# Substitutions in a minibinder against an asterid dirigent protein

The target is a dirigent protein from asterids, or possibly one domain of it.

Target sequence: MPVVLGVDESPKAVEQWFQKPSHRKEKLTKFHFYFHDIVSGKNPIAIHVAQANTTFTSPTLFGLVSMMDDTLTVGPEPDSEIVGRAQGVYGLVGLEDVGLLMTLNFVFTEGKYNGSTLSVLDRNPVFHKYREMPIVDGSGVFRVARGVATAKRI

Starting binder sequence: GLPPELRRKLEAFRANGPSGTAEQIRRLLRLAEGVKDHAGRISADDVELLADVYHAARKRVSDDPEAVRSVDAEYLQLVLELAGDAEVDVAVRN

Folding the sequences together gives this model.
Amino acid sequence: MPVVLGVDESPKAVEQWFQKPSHRKEKLTKFHFYFHDIVSGKNPIAIHVAQANTTFTSPTLFGLVSMMDDTLTVGPEPDSEIVGRAQGVYGLVGLEDVGLLMTLNFVFTEGKYNGSTLSVLDRNPVFHKYREMPIVDGSGVFRVARGVATAKRI
Amino acid sequence: GLPPELRRKLEAFRANGPSGTAEQIRRLLRLAEGVKDHAGRISADDVELLADVYHAARKRVSDDPEAVRSVDAEYLQLVLELAGDAEVDVAVRN
Repeated sequence: MPVVLGVDESPKAVEQWFQKPSHRKEKLTKFHFYFHDIVSGKNPIAIHVAQANTTFTSPTLFGLVSMMDDTLTVGPEPDSEIVGRAQGVYGLVGLEDVGLLMTLNFVFTEGKYNGSTLSVLDRNPVFHKYREMPIVDGSGVFRVARGVATAKRI
Repeated sequence: GLPPELRRKLEAFRANGPSGTAEQIRRLLRLAEGVKDHAGRISADDVELLADVYHAARKRVSDDPEAVRSVDAEYLQLVLELAGDAEVDVAVRN
């Protein structure tokens, strides 16, 4: 039986989860973690993976695509206890205005959410101090989750 | 934080404003290079200073759409290279 910290991910268990009565209360979960950006180290973990022929003549870098894998921690220190990774891609999607499409997962590898994920699909307002990231789904303990993550610079 | 010489240049830029479009872009690029070479994390105050400099540069070239796009692209690259540590607050239902 596949297990993600007490969550059965088998097709039968997933089907049973969806068959539960519609009057079941939703569970609200709130927590926080610290996100450590790729540019804070000597070995950047976001890499350029694709571009259009016209990307570097575009004033918005339209068509640039990068892949990223950032560390998530319990505390603000870079060597604080790790709880997971932020893994995904971002792309420059504005023809005339700078726009950053982000699609990533928060992948929890330690703690009470170990083995579970939250999925973000977001047009990132990179020039804002506070950045709202829609949570559009999840896995494990966060199956069919919807919500929001808000990033604030430390 | 930012190297002291770089911080002084940024503060002067914010206070006095850029002298022209090409100069604004070159100064922003120099800021990115300076921060890239600096060991350690930048502070929230340093990020705010960089944002103030960007907005001043953008306002200066606001009547030239190509220059605006160039300034935005350079700042995007800078933000991605300088994106520091963040606290993330999550609220979800399922």

All structures and binding effects described here are predictions from computer-built interfaces, not measurements.

Trial 1. Applied to the starting binder, D72M and V88I are predicted to be strongly beneficial. In helix 4, D72 has no stable contact, whereas M72 rests against target P59. On the binder's strand, I88 keeps valine's backbone hydrogen bonding to target F33 and its contacts with F33, F35 and A151, and also reaches F106. Both changes plausibly bury more nonpolar surface, though their shares cannot be separated. This variant becomes the template.

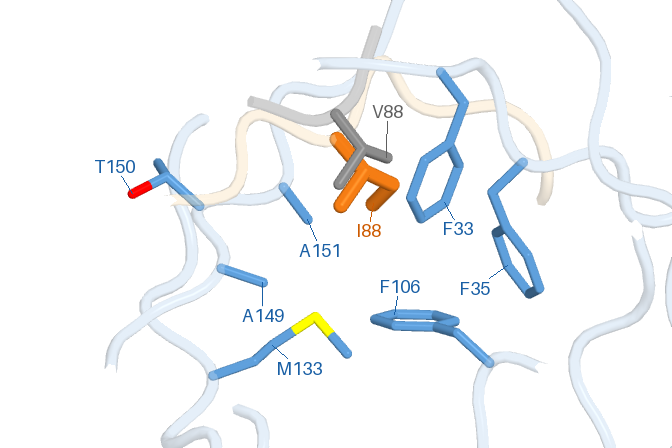
V88I beside target F33, F35, F106 and A151, with the old side chain gray, the new one orange and target residues blue. Throughout, dashed lines are the polar contacts of just the one model drawn; the description keeps to bonds found in a majority of the models.

Trial 2. The L80M and D89Y variant is predicted to bind far worse than the template. In helix 4, L80 touches the nonpolar target residues L92 and V126, but M80 meets V39 and Y90 instead. On the strand, Y89 adds contacts with target H32 and K152, while binder helix 3 loses its hold on R153. Either substitution could be responsible, and neither is kept.

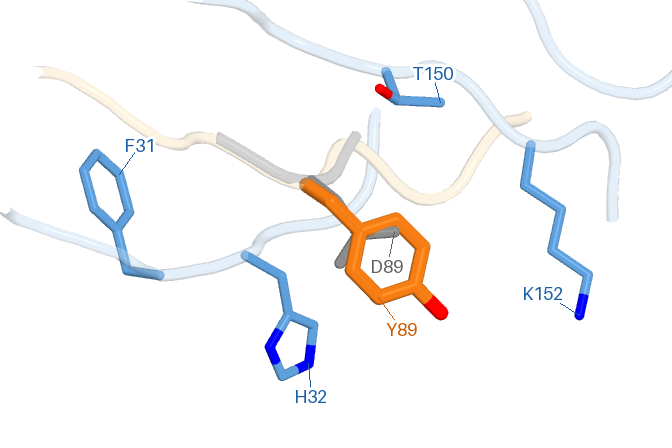
D89Y beside target F31, H32, T150 and K152.

Trial 3. Against the template, Q77M is predicted to leave binding about the same. Q77, in helix 4, only grazes target F56 and L61, while methionine lies against both and reaches H48 and L64. The added contact brings no evident benefit, and Q77 stays.

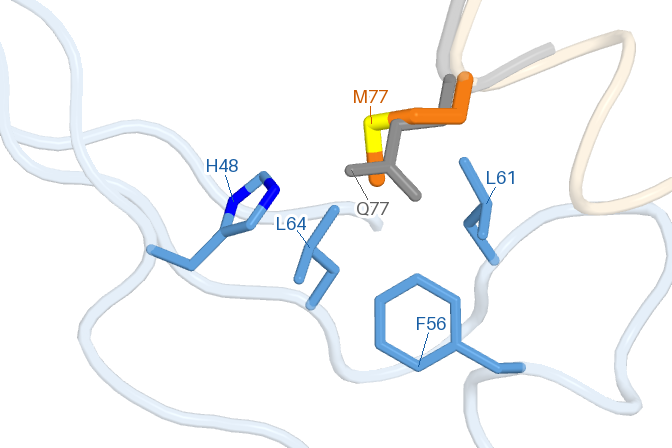
Q77M beside target H48, F56, L61 and L64.

Trial 4. With E48W and R93Y in place, the binder is expected to bind far worse. W48, in helix 3, touches target E96, where glutamate had no lasting partner. Y93 preserves the strand's contacts with target E26 and L28 and its backbone bonding to R146. The binder shifts, however, and helix 3 leaves target R153. The new bulk or the lost charges may be the cause, and the pair is dropped.

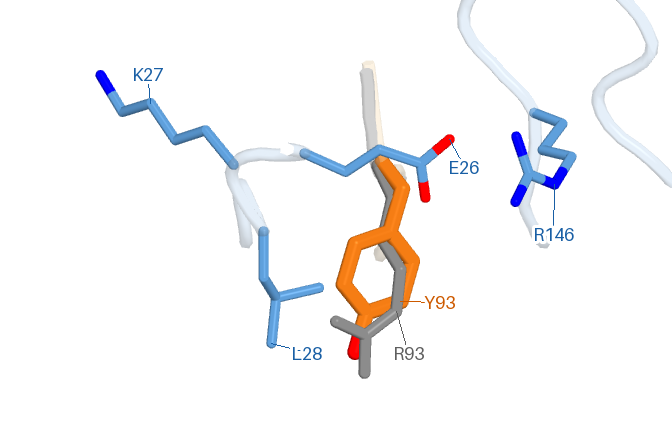
R93Y beside target E26, K27, L28 and R146.

Trial 5. Applied to the template, A86E is predicted to be neutral. This strand position keeps its backbone bonding to target F35, and glutamate adds salt bridges to R131 and R153 and contact with K152. An acid complements this basic patch, but the cost of shedding water may offset the attraction. The template is unchanged.

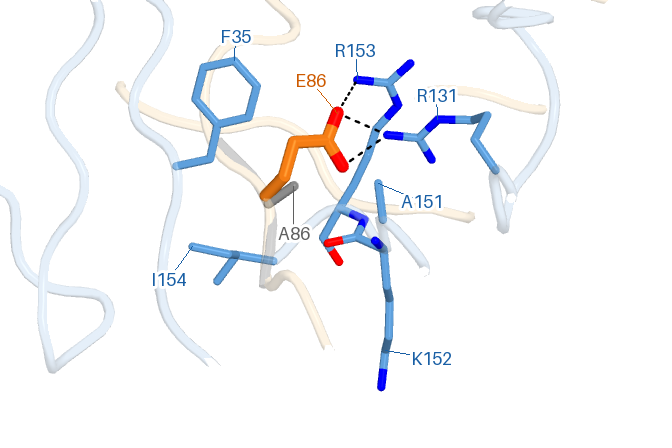
A86E beside target F35, R131, K152 and R153.

Trial 6. The L80N variant is judged far worse in predicted binding. Asparagine gives up leucine's contacts with target L92 and V126 and only brushes D37 and Y90. Binder Y54 also loses its hydrogen bond to the backbone of target P59. A short polar side chain appears unable to cover the nonpolar patch that leucine occupies, and L80 is retained.

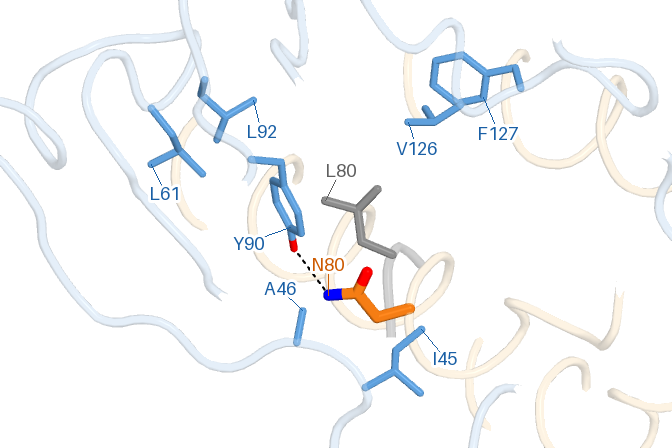
L80N beside target L61, Y90, L92 and V126.

Trial 7. Against the template, I88L and V92Q are predicted to give a far poorer binder. L88 touches the same target residues as isoleucine. Farther along the strand, Q92 gains a hydrogen bond to target T29 and still meets F142, but loses valine's contacts with I135 and R146. A polar amide in this largely hydrophobic site is a plausible cause, as is replacing two β-branched residues, which favor strands. Neither change is kept.

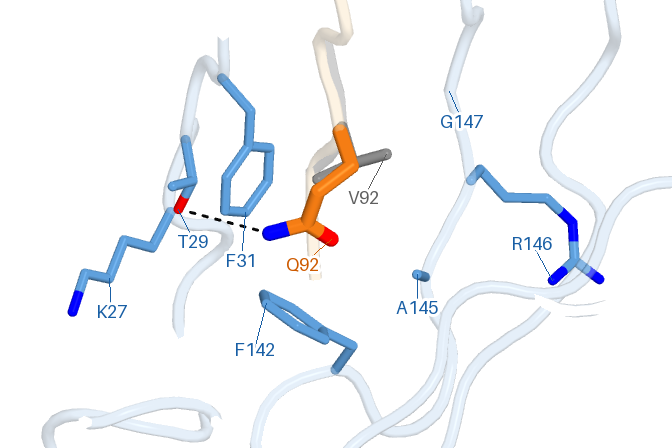
V92Q beside target T29, F31, F142 and R146.

Trial 8. With L80I in place, the binder is expected to bind worse. Isoleucine is as large and as hydrophobic as leucine, yet makes only glancing contact with target L61, L92 and V126. It branches closer to the backbone, which suggests that shape matters here as well as hydrophobicity. The template keeps leucine.

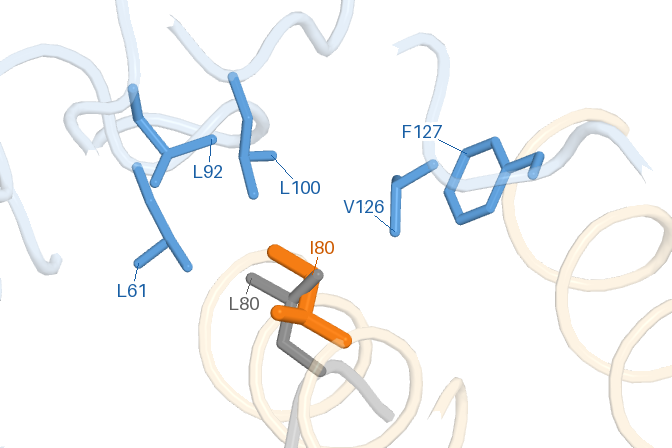
L80I beside target L61, L92 and V126.

Trial 9. Applied together, R58M and A73S are predicted to be strongly detrimental. R58, in helix 3, forms a salt bridge with target E96, hydrogen bonds to its backbone and touches P59. Methionine cannot supply those polar bonds and lies against F56 and L61 instead. In helix 4, S73 loses alanine's contact with target F56. The binder changes position, either loss may contribute, and both substitutions are discarded.

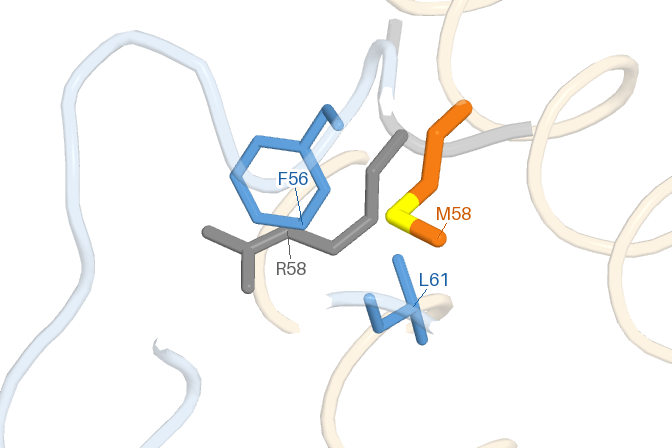
R58M beside target F56 and L61, with the old binder laid onto the new pose.

Trial 10. The A86E and E87V variant is predicted to bind better than the template. E86 again forms a salt bridge with target R131. Its strand neighbor V87 keeps the contact with target Y34 and the backbone bonding to K152, and now also rests against H32 and K152. Since A86E alone is neutral, the gain probably comes from valine's nonpolar contact and strand preference, alone or in concert with E86. Both enter the template.

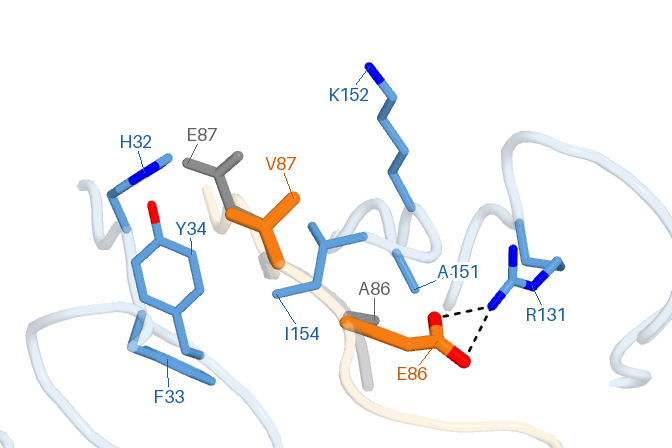
A86E and E87V beside target H32, Y34, R131 and K152.

Trial 11. Against the template, R58P and L80F are predicted to give a poorer binder. P58 loses all of arginine's interactions with target P59 and E96, and proline may also distort helix 3. F80 keeps the contacts with target L92 and V126 and adds L61. The contacts point toward position 58, but phenylalanine is not tested separately. Neither is carried forward.

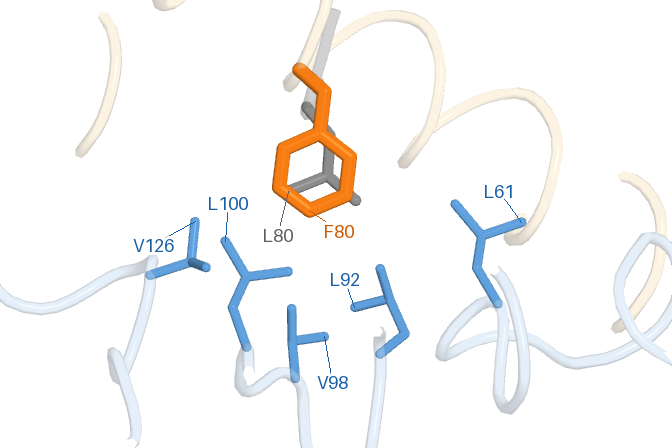
L80F beside target L61, L92 and V126.

Trial 12. With A83S in place, the binder is expected to bind better. A83, in the loop leading into the strand, only skims target D37, and serine has no persistent target contact. The contacts therefore do not explain the gain, although a small polar residue may suit this loop. S83 joins the template.

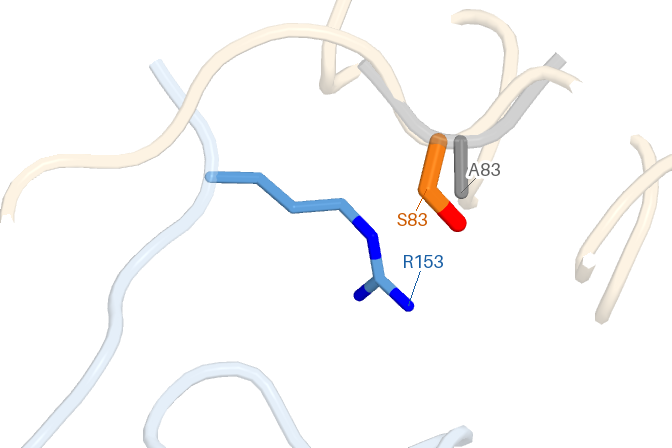
A83S beside target R153.

Trial 13. Applied to the template, D89G is predicted to be detrimental. Aspartate hydrogen bonds to target H32 and pairs through its backbone with T150, whereas glycine loses both and pairs with F31. The binder shifts, and binder D85 loses its bonds to target H36 and I154. Glycine's flexibility plausibly loosens the strand, so D89 stays.

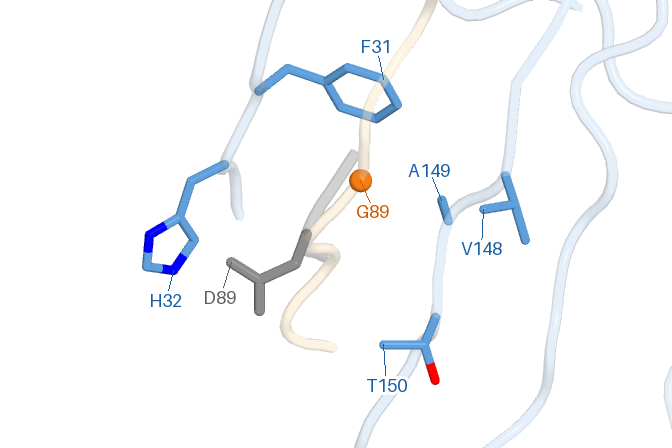
D89G beside target F31, H32 and T150.

Trial 14. The L80K and I88Y variant is judged far worse in predicted binding. K80 abandons target L92 and V126 for faint contact with D37 and A46, consistent with that patch preferring leucine. Y88 touches the same target residues as isoleucine, including F106 and M133, but its larger, polar ring may fit less well. The binder moves and helix 3 again leaves target R153. The effects cannot be separated, and the template stands.

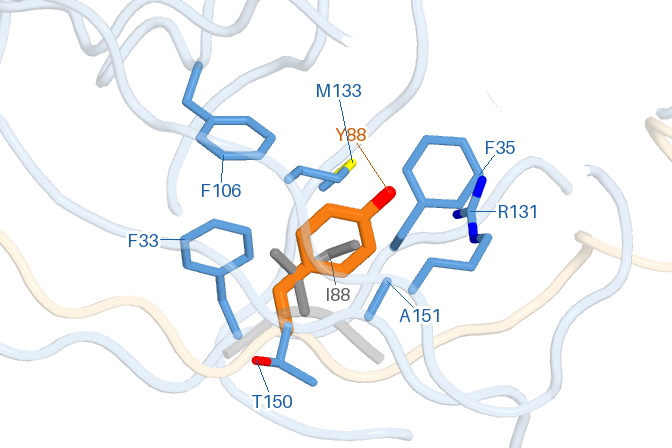
I88Y beside target F33, F35, F106, M133 and A151.

Trial 15. Against the template, D85N is predicted to give a poorer binder. At the start of the strand, asparagine preserves the contact and backbone bonding with target I154 but loses the hydrogen bond to H36. As the side chains are similar in size, the carboxylate itself appears to matter. D85 is retained.

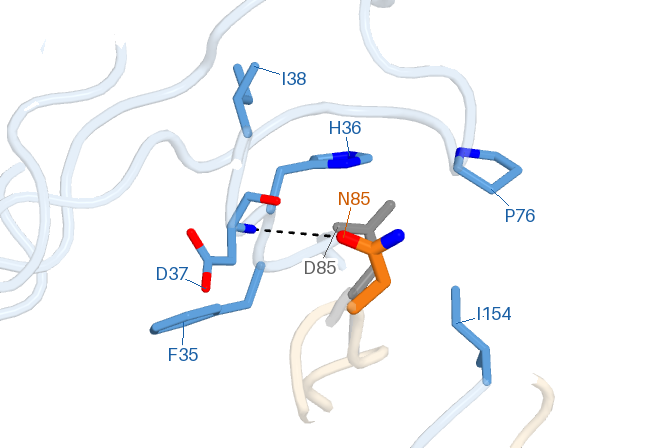
D85N beside target H36 and I154.

Trial 16. With D85L and E86D in place, the binder is expected to bind worse. L85 gains nonpolar contact with target Y34, H36 and P76 but, like asparagine, lacks the hydrogen bond to H36. D86 forms salt bridges with target R131 and R153, while binder V87 loses touch with H32 and K152. The result fits a preference for D85, although the shorter acid at 86 may contribute. Neither is adopted.

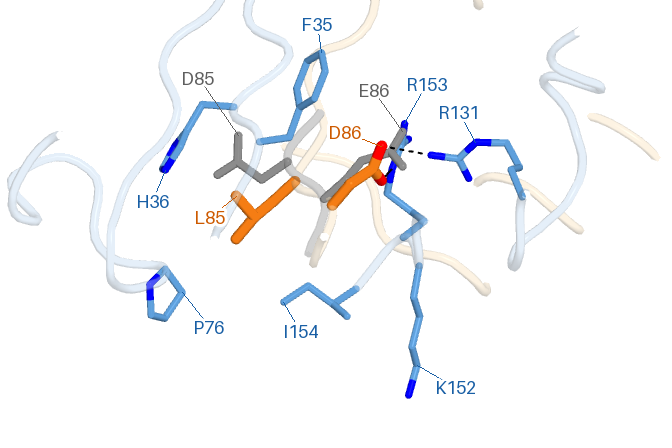
D85L and E86D beside target H36, P76, R131 and R153.

Trial 17. Applied together, E86R and N94R are predicted to be strongly detrimental. R86 loses the salt bridge to target R131 and brings positive charge to a basic region. At the binder's C terminus, R94 trades asparagine's hydrogen bonds to the backbone of target V141 and R143 for bonding to T29, and sits near the like-charged K27. Repulsion at either end of the strand could explain the accompanying shift in the binder's position. Both are discarded.

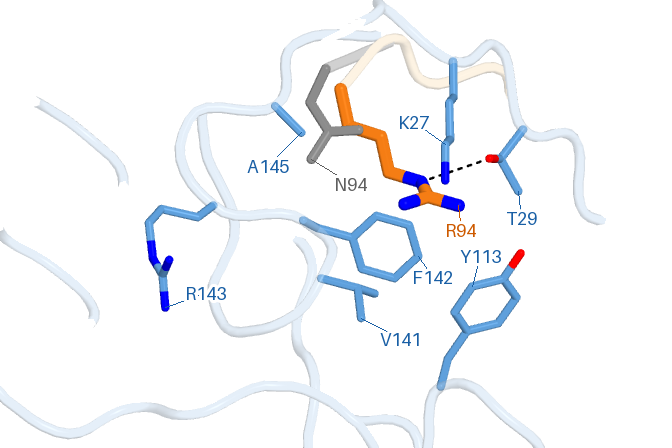
N94R beside target K27, T29, V141 and R143.

The best design overall is the template from trial 12. It carries D72M, A83S, A86E, E87V and V88I, and is predicted to bind far better than the starting binder, with a confidently modelled interface.

Final binder sequence: GLPPELRRKLEAFRANGPSGTAEQIRRLLRLAEGVKDHAGRISADDVELLADVYHAARKRVSDDPEAVRSVMAEYLQLVLELSGDEVIDVAVRN

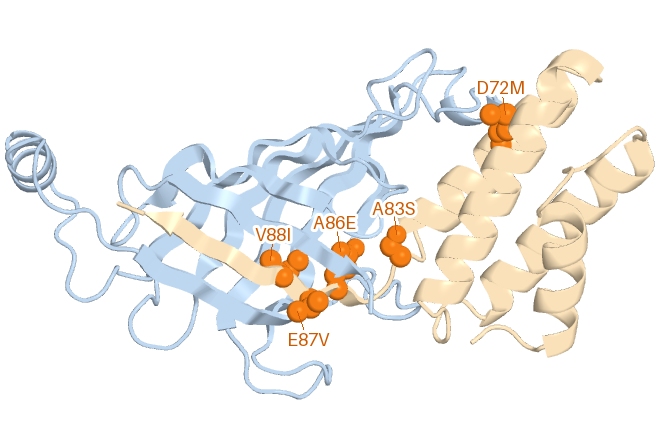
The final complex, with the target pale blue, the binder pale orange and side chains that differ from the start as orange spheres.

The predictions favor a binder whose residues 85–94 run between two target segments, K27–F35 and R146–I154, bonding to both through the backbone. Binder I88, V90 and V92 present branched hydrophobic side chains to a surface that includes target F31, F33, F35, F106, I135 and F142. On the strand's other face, V87 lies against target H32 and Y34. Polar contacts come from binder D85 and D89 with target H36 and H32, and from N94 with the backbone of V141 and R143. An acid at binder position 86 matches target R131, though it gives no predicted gain alone.

On the helices, the predictions favor leucine at 80 against target L92 and V126, and every variant replacing it fares worse. The favored design also has M72 against target P59, R58 bonded to E96 and helix 3 resting on F127 and R153, with serine at loop position 83.

The clearest changes to avoid are asparagine or isoleucine at binder position 80, loss of the carboxylate at 85 and glycine at 89. Paired substitutions also caution against removing R58, placing polar side chains at 88 or 92, and adding positive charge at 86 or 94. Extra contact alone, as with Q77M, need not improve predicted binding.